# Tuning a minibinder against an ethanolamine utilization protein

The target is an ethanolamine utilization protein from Paraburkholderia, possibly a single domain of it.

Target sequence: MEGAAVDVRFDSTHLFLDMSDGRAVSFPLDWFPVLQAATAAEREHLAISMDHQQLVWPEIDEDVNVPALLSFQSENAARSCDSPEGDFPASPPST

Starting binder: MKKLEIILIIITIILIVTIIAKNNKGYEPEVRMAEKEDKDGKPYLQVAIYLIDKNGEPKLLMVQRFPLDEKEEGYEMFYNRKEIEELLN

Computed backbone of the complex, before any changes:
């Protein structure tokens, strides 16, 4: 399940992760309360690691592991609608 | 000295970015530094490099993270792909 994140986009309710294979994967902004509270400029100020697996927003101290996020979404979509409480956003395993 | 290595890397990158930004777009670099802690409480230096466009708007170009614990080696680099491509084109 390889994803190479190349860009992130936002609308009022969702975060869109653009992947190198042409996919765009959406996530509810409710999963990312720090990003939800951020200004548009802060959200646009992101940088991606060279291996395309980490997203960082330096102004708001938000880090996202892309493979973990994609794995989390896939399991929830396949299993249940017990959508995440605050523990599910972007960063559970950052070891 | 680890401090000297970090300083030299930062200065070198800033000089390179400044030369390219001036030659290609006339953008002005702005550097923002902050000491932060990772999830384990270990300190690192975060260096964010912005390009200020002609309207005065900052655009994030890259982020560098240098561990400050002398036992830790290496550093991390993050790029804003769109801004790197625009700078180089």

This 89-residue minibinder lays its fourth strand along target Ala47 to Met50 and its third across target His45, Val56 and Pro58. Binder Arg32, Lys36 and Arg65 form salt bridges with target Glu59, Asp61 and Asp63, respectively. All structures and outcomes here come from prediction, with no binding measured.

Each mutant makes one replacement in the running best, initially the starting binder.

## K82E

Problem: Binder Lys82, in the second helix, grazes target Asp7. Explain whether K82E gains or loses predicted affinity.

Solution: Neither; predicted affinity is about conserved, and Lys82 stays. Glutamate makes no lasting contact, while binder Lys59 pairs with target Glu44 and binder Arg65 meets target Val56. The original contact probably contributes little.

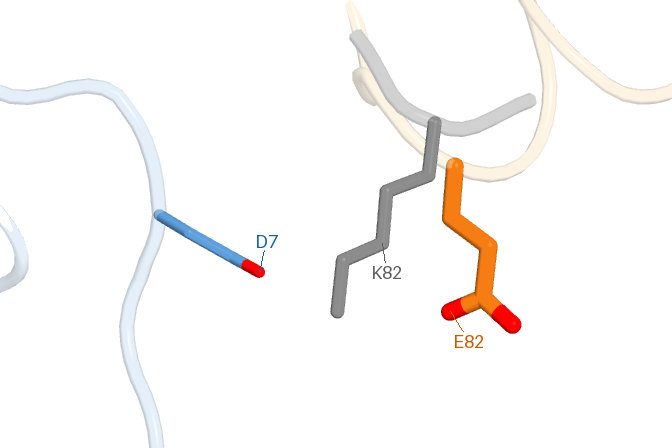
K82E near target Asp7, with the old side chain gray, the new one orange and target residues blue. Dashes in these pictures mark polar contacts in a single prediction; the text goes by what most predictions agree on, which may be fewer bonds.

## R81L

Problem: Binder Arg81, in the same helix, brushes target Val6. Does R81L enhance predicted binding?

Solution: Yes, it enhances predicted binding and becomes the running best. Leucine settles against Val6, and binder Arg65 gains contact with target Val56. A nonpolar side chain likely suits valine better than a charged one.

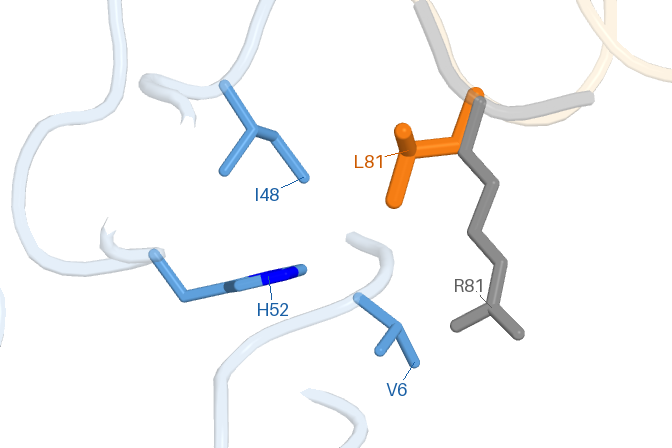
R81L with target Val6, Ile48 and His52.

## M77D

Problem: Binder Met77, on the fourth strand, skims target Ile48, Ser49 and Met50. Is M77D something I'd regret ordering, going by the model?

Solution: Not really; predicted binding is essentially unchanged, and Met77 stays. Aspartate is just as peripheral, which may be why its charge is tolerated.

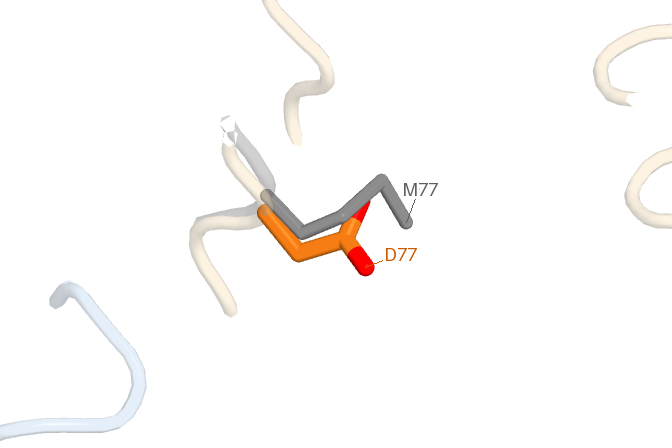
M77D, with no target residue close enough to draw.

## K39F

Problem: Binder Lys39, in a loop, rests against target Thr95. Should K39F be considered a predicted gain-of-binding mutant?

Solution: No, predicted binding is neutral, and Lys39 stays. Phenylalanine keeps the contact, suggesting that it needs no charge.

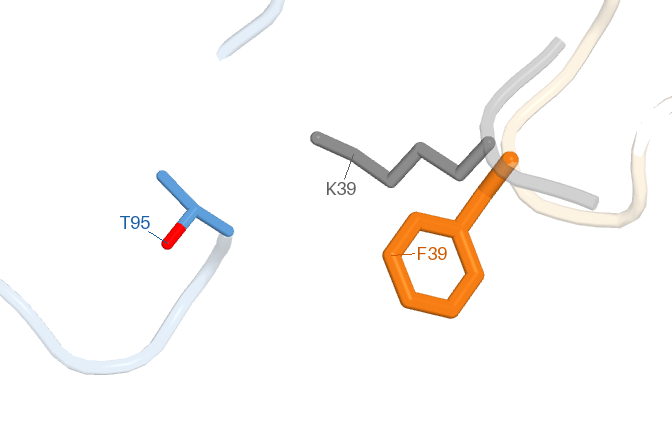
K39F with target Thr95.

## L60Y

Problem: Binder Leu60, on the third strand, nestles among target His45, Leu46 and Pro58. Explain whether L60Y gains or loses predicted affinity.

Solution: It loses a great deal of predicted affinity. Tyrosine finds no stable contact, and binder Tyr50, Val63 and Asn80 let go of target His45, Val56 and Leu46, respectively. The ring is probably too large here.

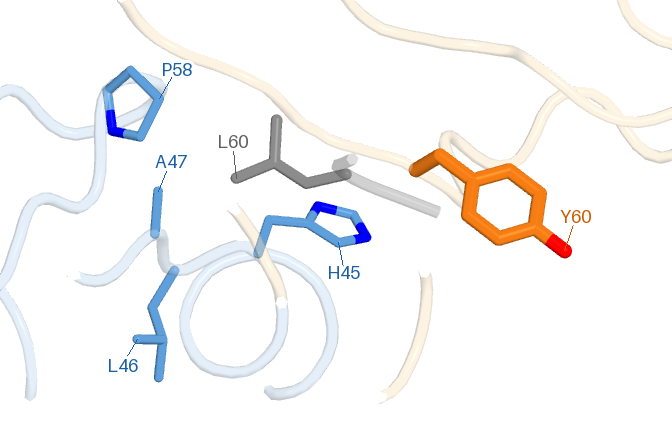
L60Y with target His45, Leu46, Ala47 and Pro58.

## M77N

Problem: Binder Met77 still only skirts target Ile48 to Met50. Does M77N enhance predicted binding?

Solution: Yes, predicted binding improves, and Asn77 joins Leu81 in the running best. Asparagine touches the same residues just as lightly, so the contacts do not explain the gain.

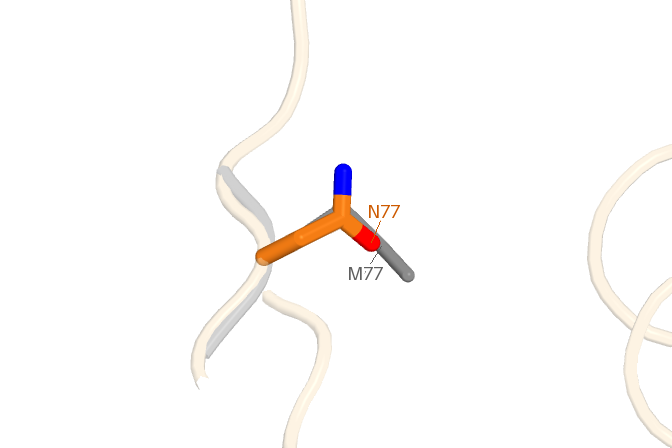
M77N, with no target residue near enough to show.

## P58L

Problem: Binder Pro58, on the third strand, hydrogen-bonds through its backbone to target His45. Would I regret ordering P58L, judging by predicted binding?

Solution: Not really; predicted binding holds steady, and proline stays. Leucine keeps the bond, plausibly because either residue can supply the backbone carbonyl.

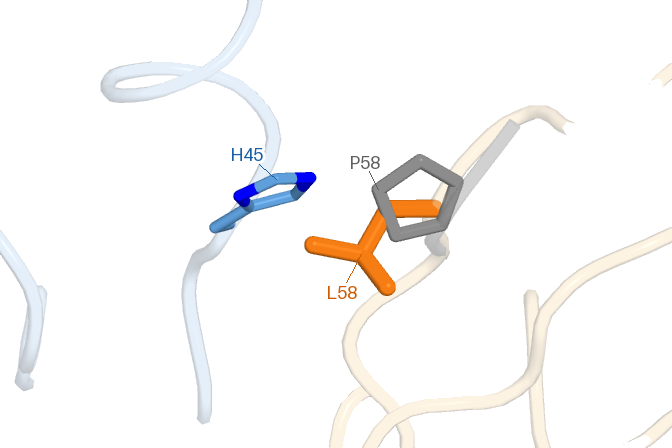
P58L with target His45.

## F78H

Problem: Binder Phe78, on the fourth strand, covers target Ala47, Ile48, Ser49 and Val56. Should F78H be considered a predicted gain-of-binding mutant?

Solution: No, it loses predicted binding. Histidine reaches the same residues, but its smaller, polar ring probably matches this mostly nonpolar patch less well.

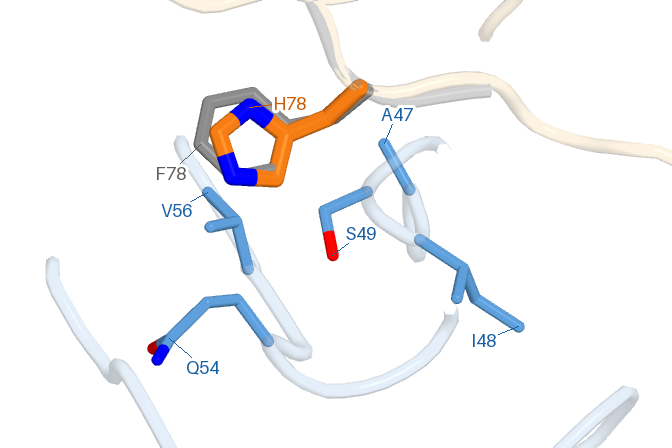
F78H with target Ala47, Ile48, Ser49, Gln54 and Val56.

## R65Y

Problem: Binder Arg65, on the third strand, lies against target Val56 and pairs with target Asp63. Explain whether R65Y gains or loses predicted affinity.

Solution: Predicted affinity falls sharply. Tyrosine only grazes Val56 and cannot form the salt bridge, a likely cause. Binder Phe78 gains target Gln54, but binder Val63 and Leu81 lose target Ala47 and Val6.

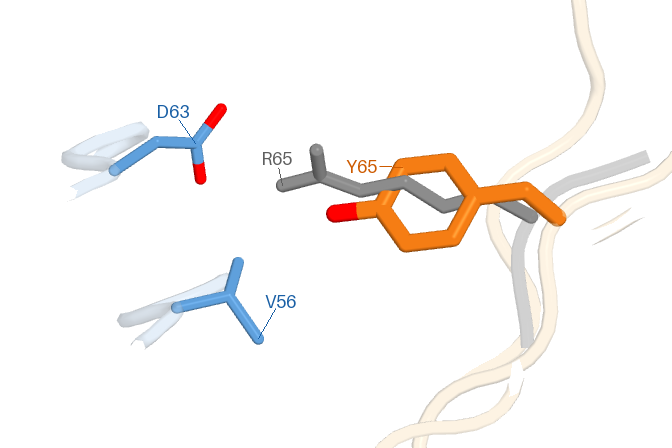
R65Y with target Val56 and Asp63.

## Y50R

Problem: Binder Tyr50, on the second strand, touches target His45 and Glu59, hydrogen-bonding to the latter. Does Y50R enhance predicted binding?

Solution: No, it reduces predicted binding. Arginine drops His45 and forms a salt bridge with Glu59, while binder Arg32 loses its own, so the two arginines may compete. Binder Gln46 and Val63 also lose target Pro58 and Ala47.

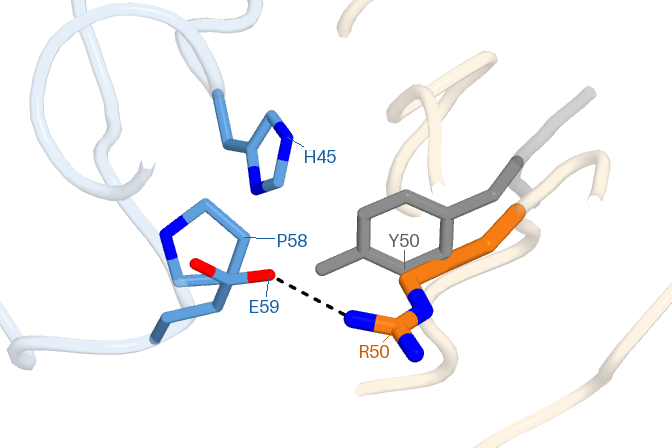
Y50R with target His45, Pro58 and Glu59.

## N77I

Problem: Binder Asn77 lightly touches target Ile48 to Met50. Is N77I an order I'd regret, on the model's evidence?

Solution: Probably; predicted binding gets worse. Isoleucine sits against Met50, but binder Val63 loses target Ala47. With methionine also trailing asparagine, nonpolar bulk seems unhelpful here.

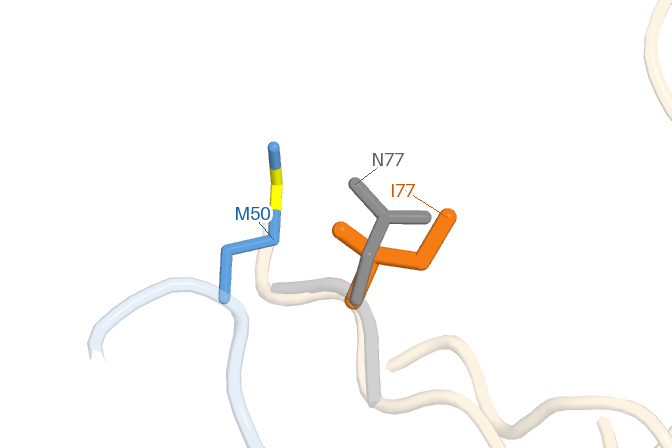
N77I with target Met50.

## R65N

Problem: Binder Arg65 spans target Val56 and Asp63. Should R65N count as a predicted gain-of-binding mutant?

Solution: No, the predicted loss is large. Asparagine hydrogen-bonds to target Gln54 instead, and the pose shifts. Binder Leu60 and Gln64 gain target Ala47 and Met50, while binder Arg32, Tyr50 and Val63 lose target Glu59, His45 and Pro58. As with tyrosine, arginine's reach and charge appear to be missed.

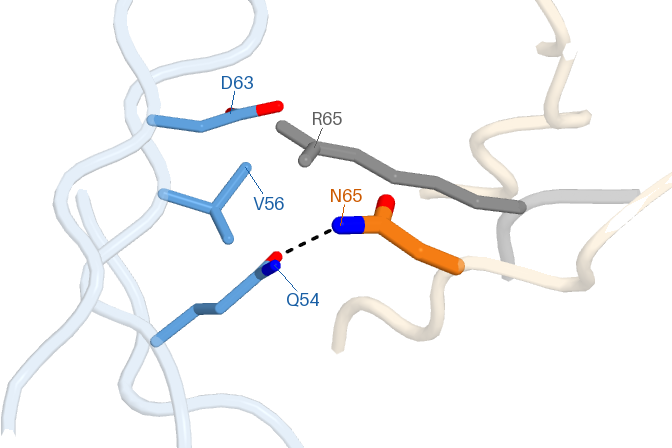
R65N with target Gln54, Val56 and Asp63, the old binder overlaid on the new pose.

## Y79L

Problem: Binder Tyr79, on the fourth strand, shares a backbone hydrogen bond with target Ile48 and leans on target Met50. Explain whether Y79L gains or loses predicted affinity.

Solution: It loses predicted affinity. Leucine keeps both contacts, though binder Val63 loses target Ala47. A flat ring may suit the methionine better.

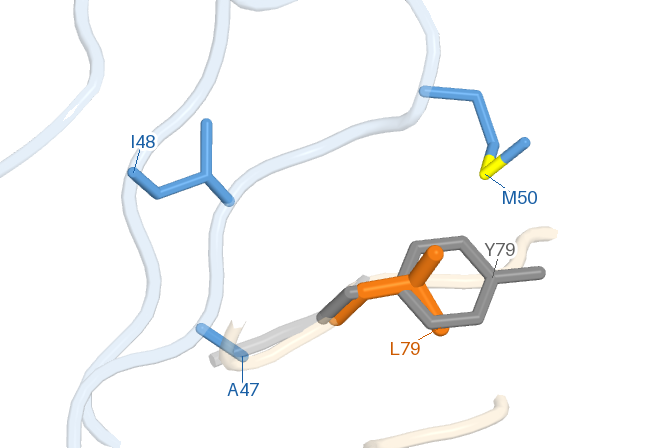
Y79L with target Ala47, Ile48 and Met50.

## K82N

Problem: In the running best, binder Lys82 now lies against target Asp7 and forms a salt bridge with it. Does K82N enhance predicted binding?

Solution: No, predicted binding is about unaltered, and Lys82 stays. Asparagine hydrogen-bonds to Asp7 instead. Together with K82E, this suggests that positive charge is optional here.

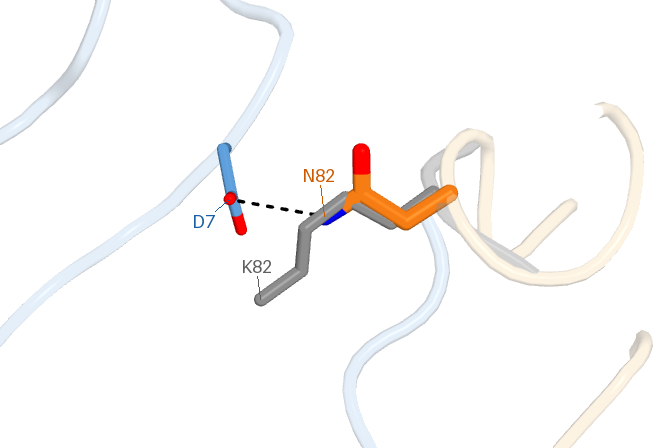
K82N with target Asp7.

## Y79M

Problem: Binder Tyr79 contacts the target's Ile48 backbone and Met50. Would I regret ordering Y79M, given its modelled binding?

Solution: Probably; predicted binding worsens. Both contacts survive, and binder Asn77 adds packing and a backbone hydrogen bond with Met50, but binder Leu81 loses target Val6. As with leucine, the missing ring may be responsible.

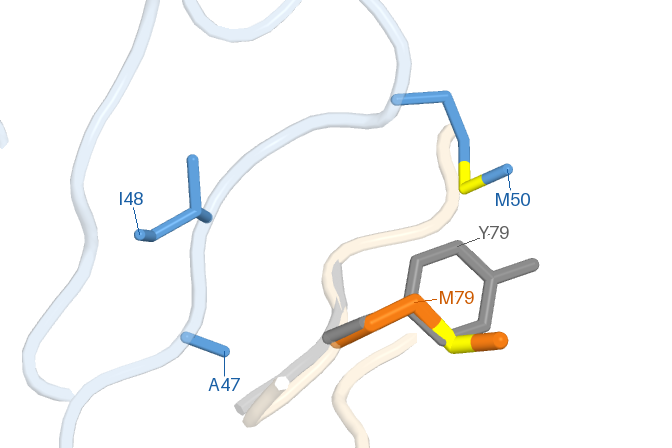
Y79M with target Ala47, Ile48 and Met50.

## N80W

Problem: Binder Asn80, in a loop, hydrogen-bonds to the backbone of target Leu46. Should N80W be considered a predicted gain-of-binding mutant?

Solution: No, it loses heavily in predicted binding. Tryptophan presses against target Asp7, Leu46 and Ile48, but the hydrogen bond disappears and binder Leu81 loses target Val6. Bulk seems a poor substitute for a well-placed polar group.

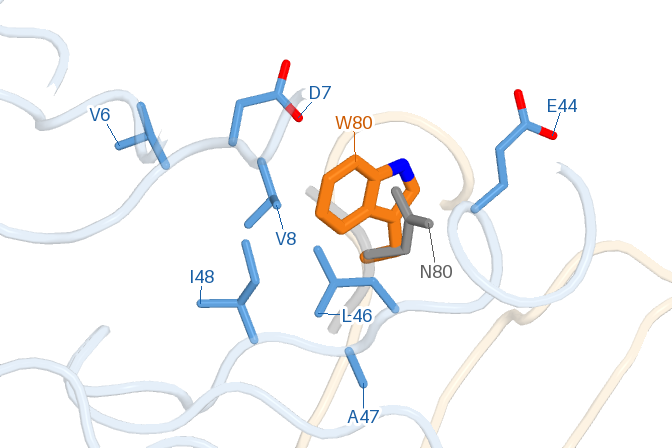
N80W with target Val6, Asp7, Val8, Glu44, Leu46, Ala47 and Ile48.

## L60V

Problem: Binder Leu60 fits among target His45, Leu46 and Pro58. Explain whether L60V gains or loses predicted affinity.

Solution: It loses much of its predicted affinity. Valine reaches only His45, and binder Asn80 and Leu81 lose target Leu46 and Val6. Valine looks too short where tyrosine looked too large, implying a tight size requirement.

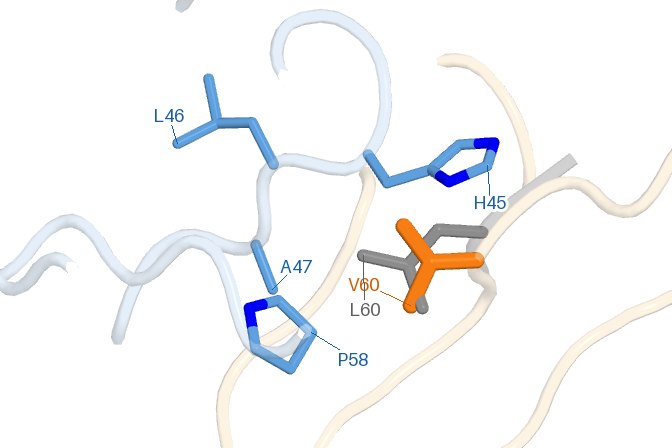
L60V with target His45, Leu46, Ala47 and Pro58.

## Q46R

Problem: Binder Gln46, on the second strand, rests on target Pro58. Does Q46R enhance predicted binding?

Solution: No, it reduces predicted binding. Arginine keeps the contact and adds a hydrogen bond to that proline's backbone, while binder Leu81 loses target Val6. The local contacts do not account for the decline.

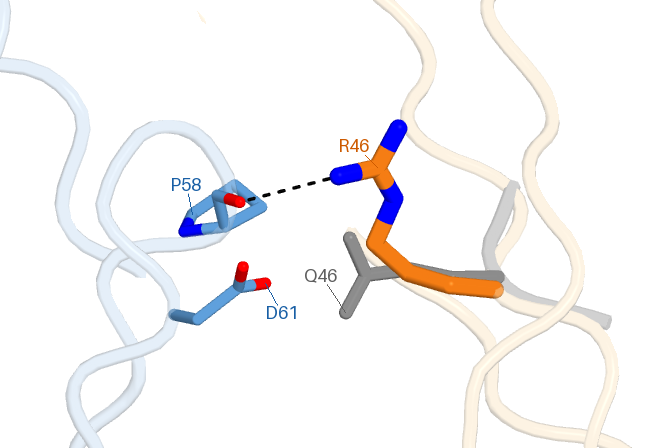
Q46R with target Pro58 and Asp61.

## F78W

Problem: Binder Phe78 lies over target Ala47 to Ser49 and Val56. Is F78W something I'd regret ordering, as far as predicted binding goes?

Solution: Probably; predicted binding gets worse. Tryptophan keeps those contacts and adds target Gln54, but binder Val63 and Leu81 lose target Ala47 and Val6. Taken with F78H, this suggests that the patch prefers a nonpolar ring of phenylalanine's size.

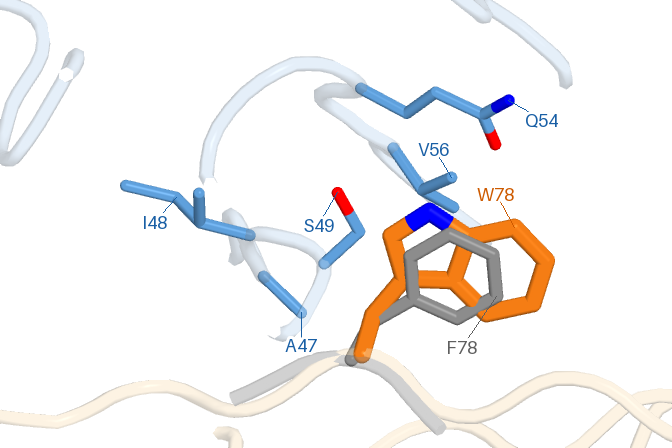
F78W with target Ala47, Ile48, Ser49, Gln54 and Val56.

## The overall best

The best design is M77N+R81L, which is predicted to bind better than the start and has a confidently modelled interface.

Final binder: MKKLEIILIIITIILIVTIIAKNNKGYEPEVRMAEKEDKDGKPYLQVAIYLIDKNGEPKLLMVQRFPLDEKEEGYENFYNLKEIEELLN

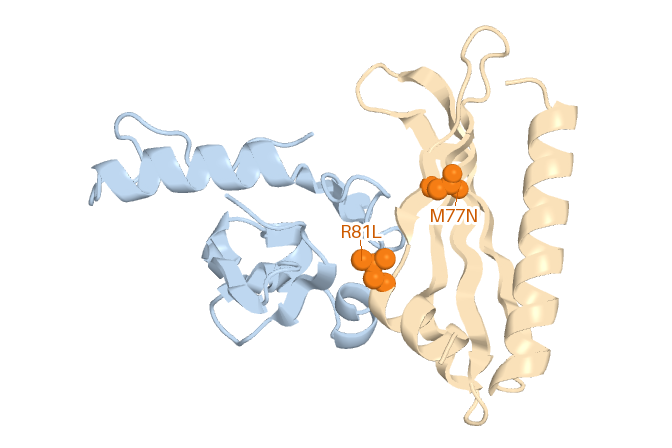
The final complex, with the target pale blue, the binder pale orange and the M77N+R81L side chains as orange spheres.

## What this target wants

The predictions favor a closely fitted core: binder Leu60 among target His45, Leu46 and Pro58, binder Phe78 over target Ala47 to Ser49 and Val56, and aromatic binder Tyr79 beside target Met50. Around it, they favor binder Arg65 paired with target Asp63, a small amide at binder position 80 for the target's Leu46 backbone, and binder Tyr50 bridging target His45 and Glu59.

At the edge, they favor leucine at binder position 81, against target Val6, and asparagine at position 77. Binder positions 39, 58 and 82 tolerate the replacements tried.

The predictions argue against resizing binder Leu60 or Phe78, removing the ring of Tyr79, neutralizing Arg65, putting bulk at position 80, or placing arginine at 46 or 50. An extra contact is not enough by itself: several mutants gain one, lose others and are predicted to bind worse.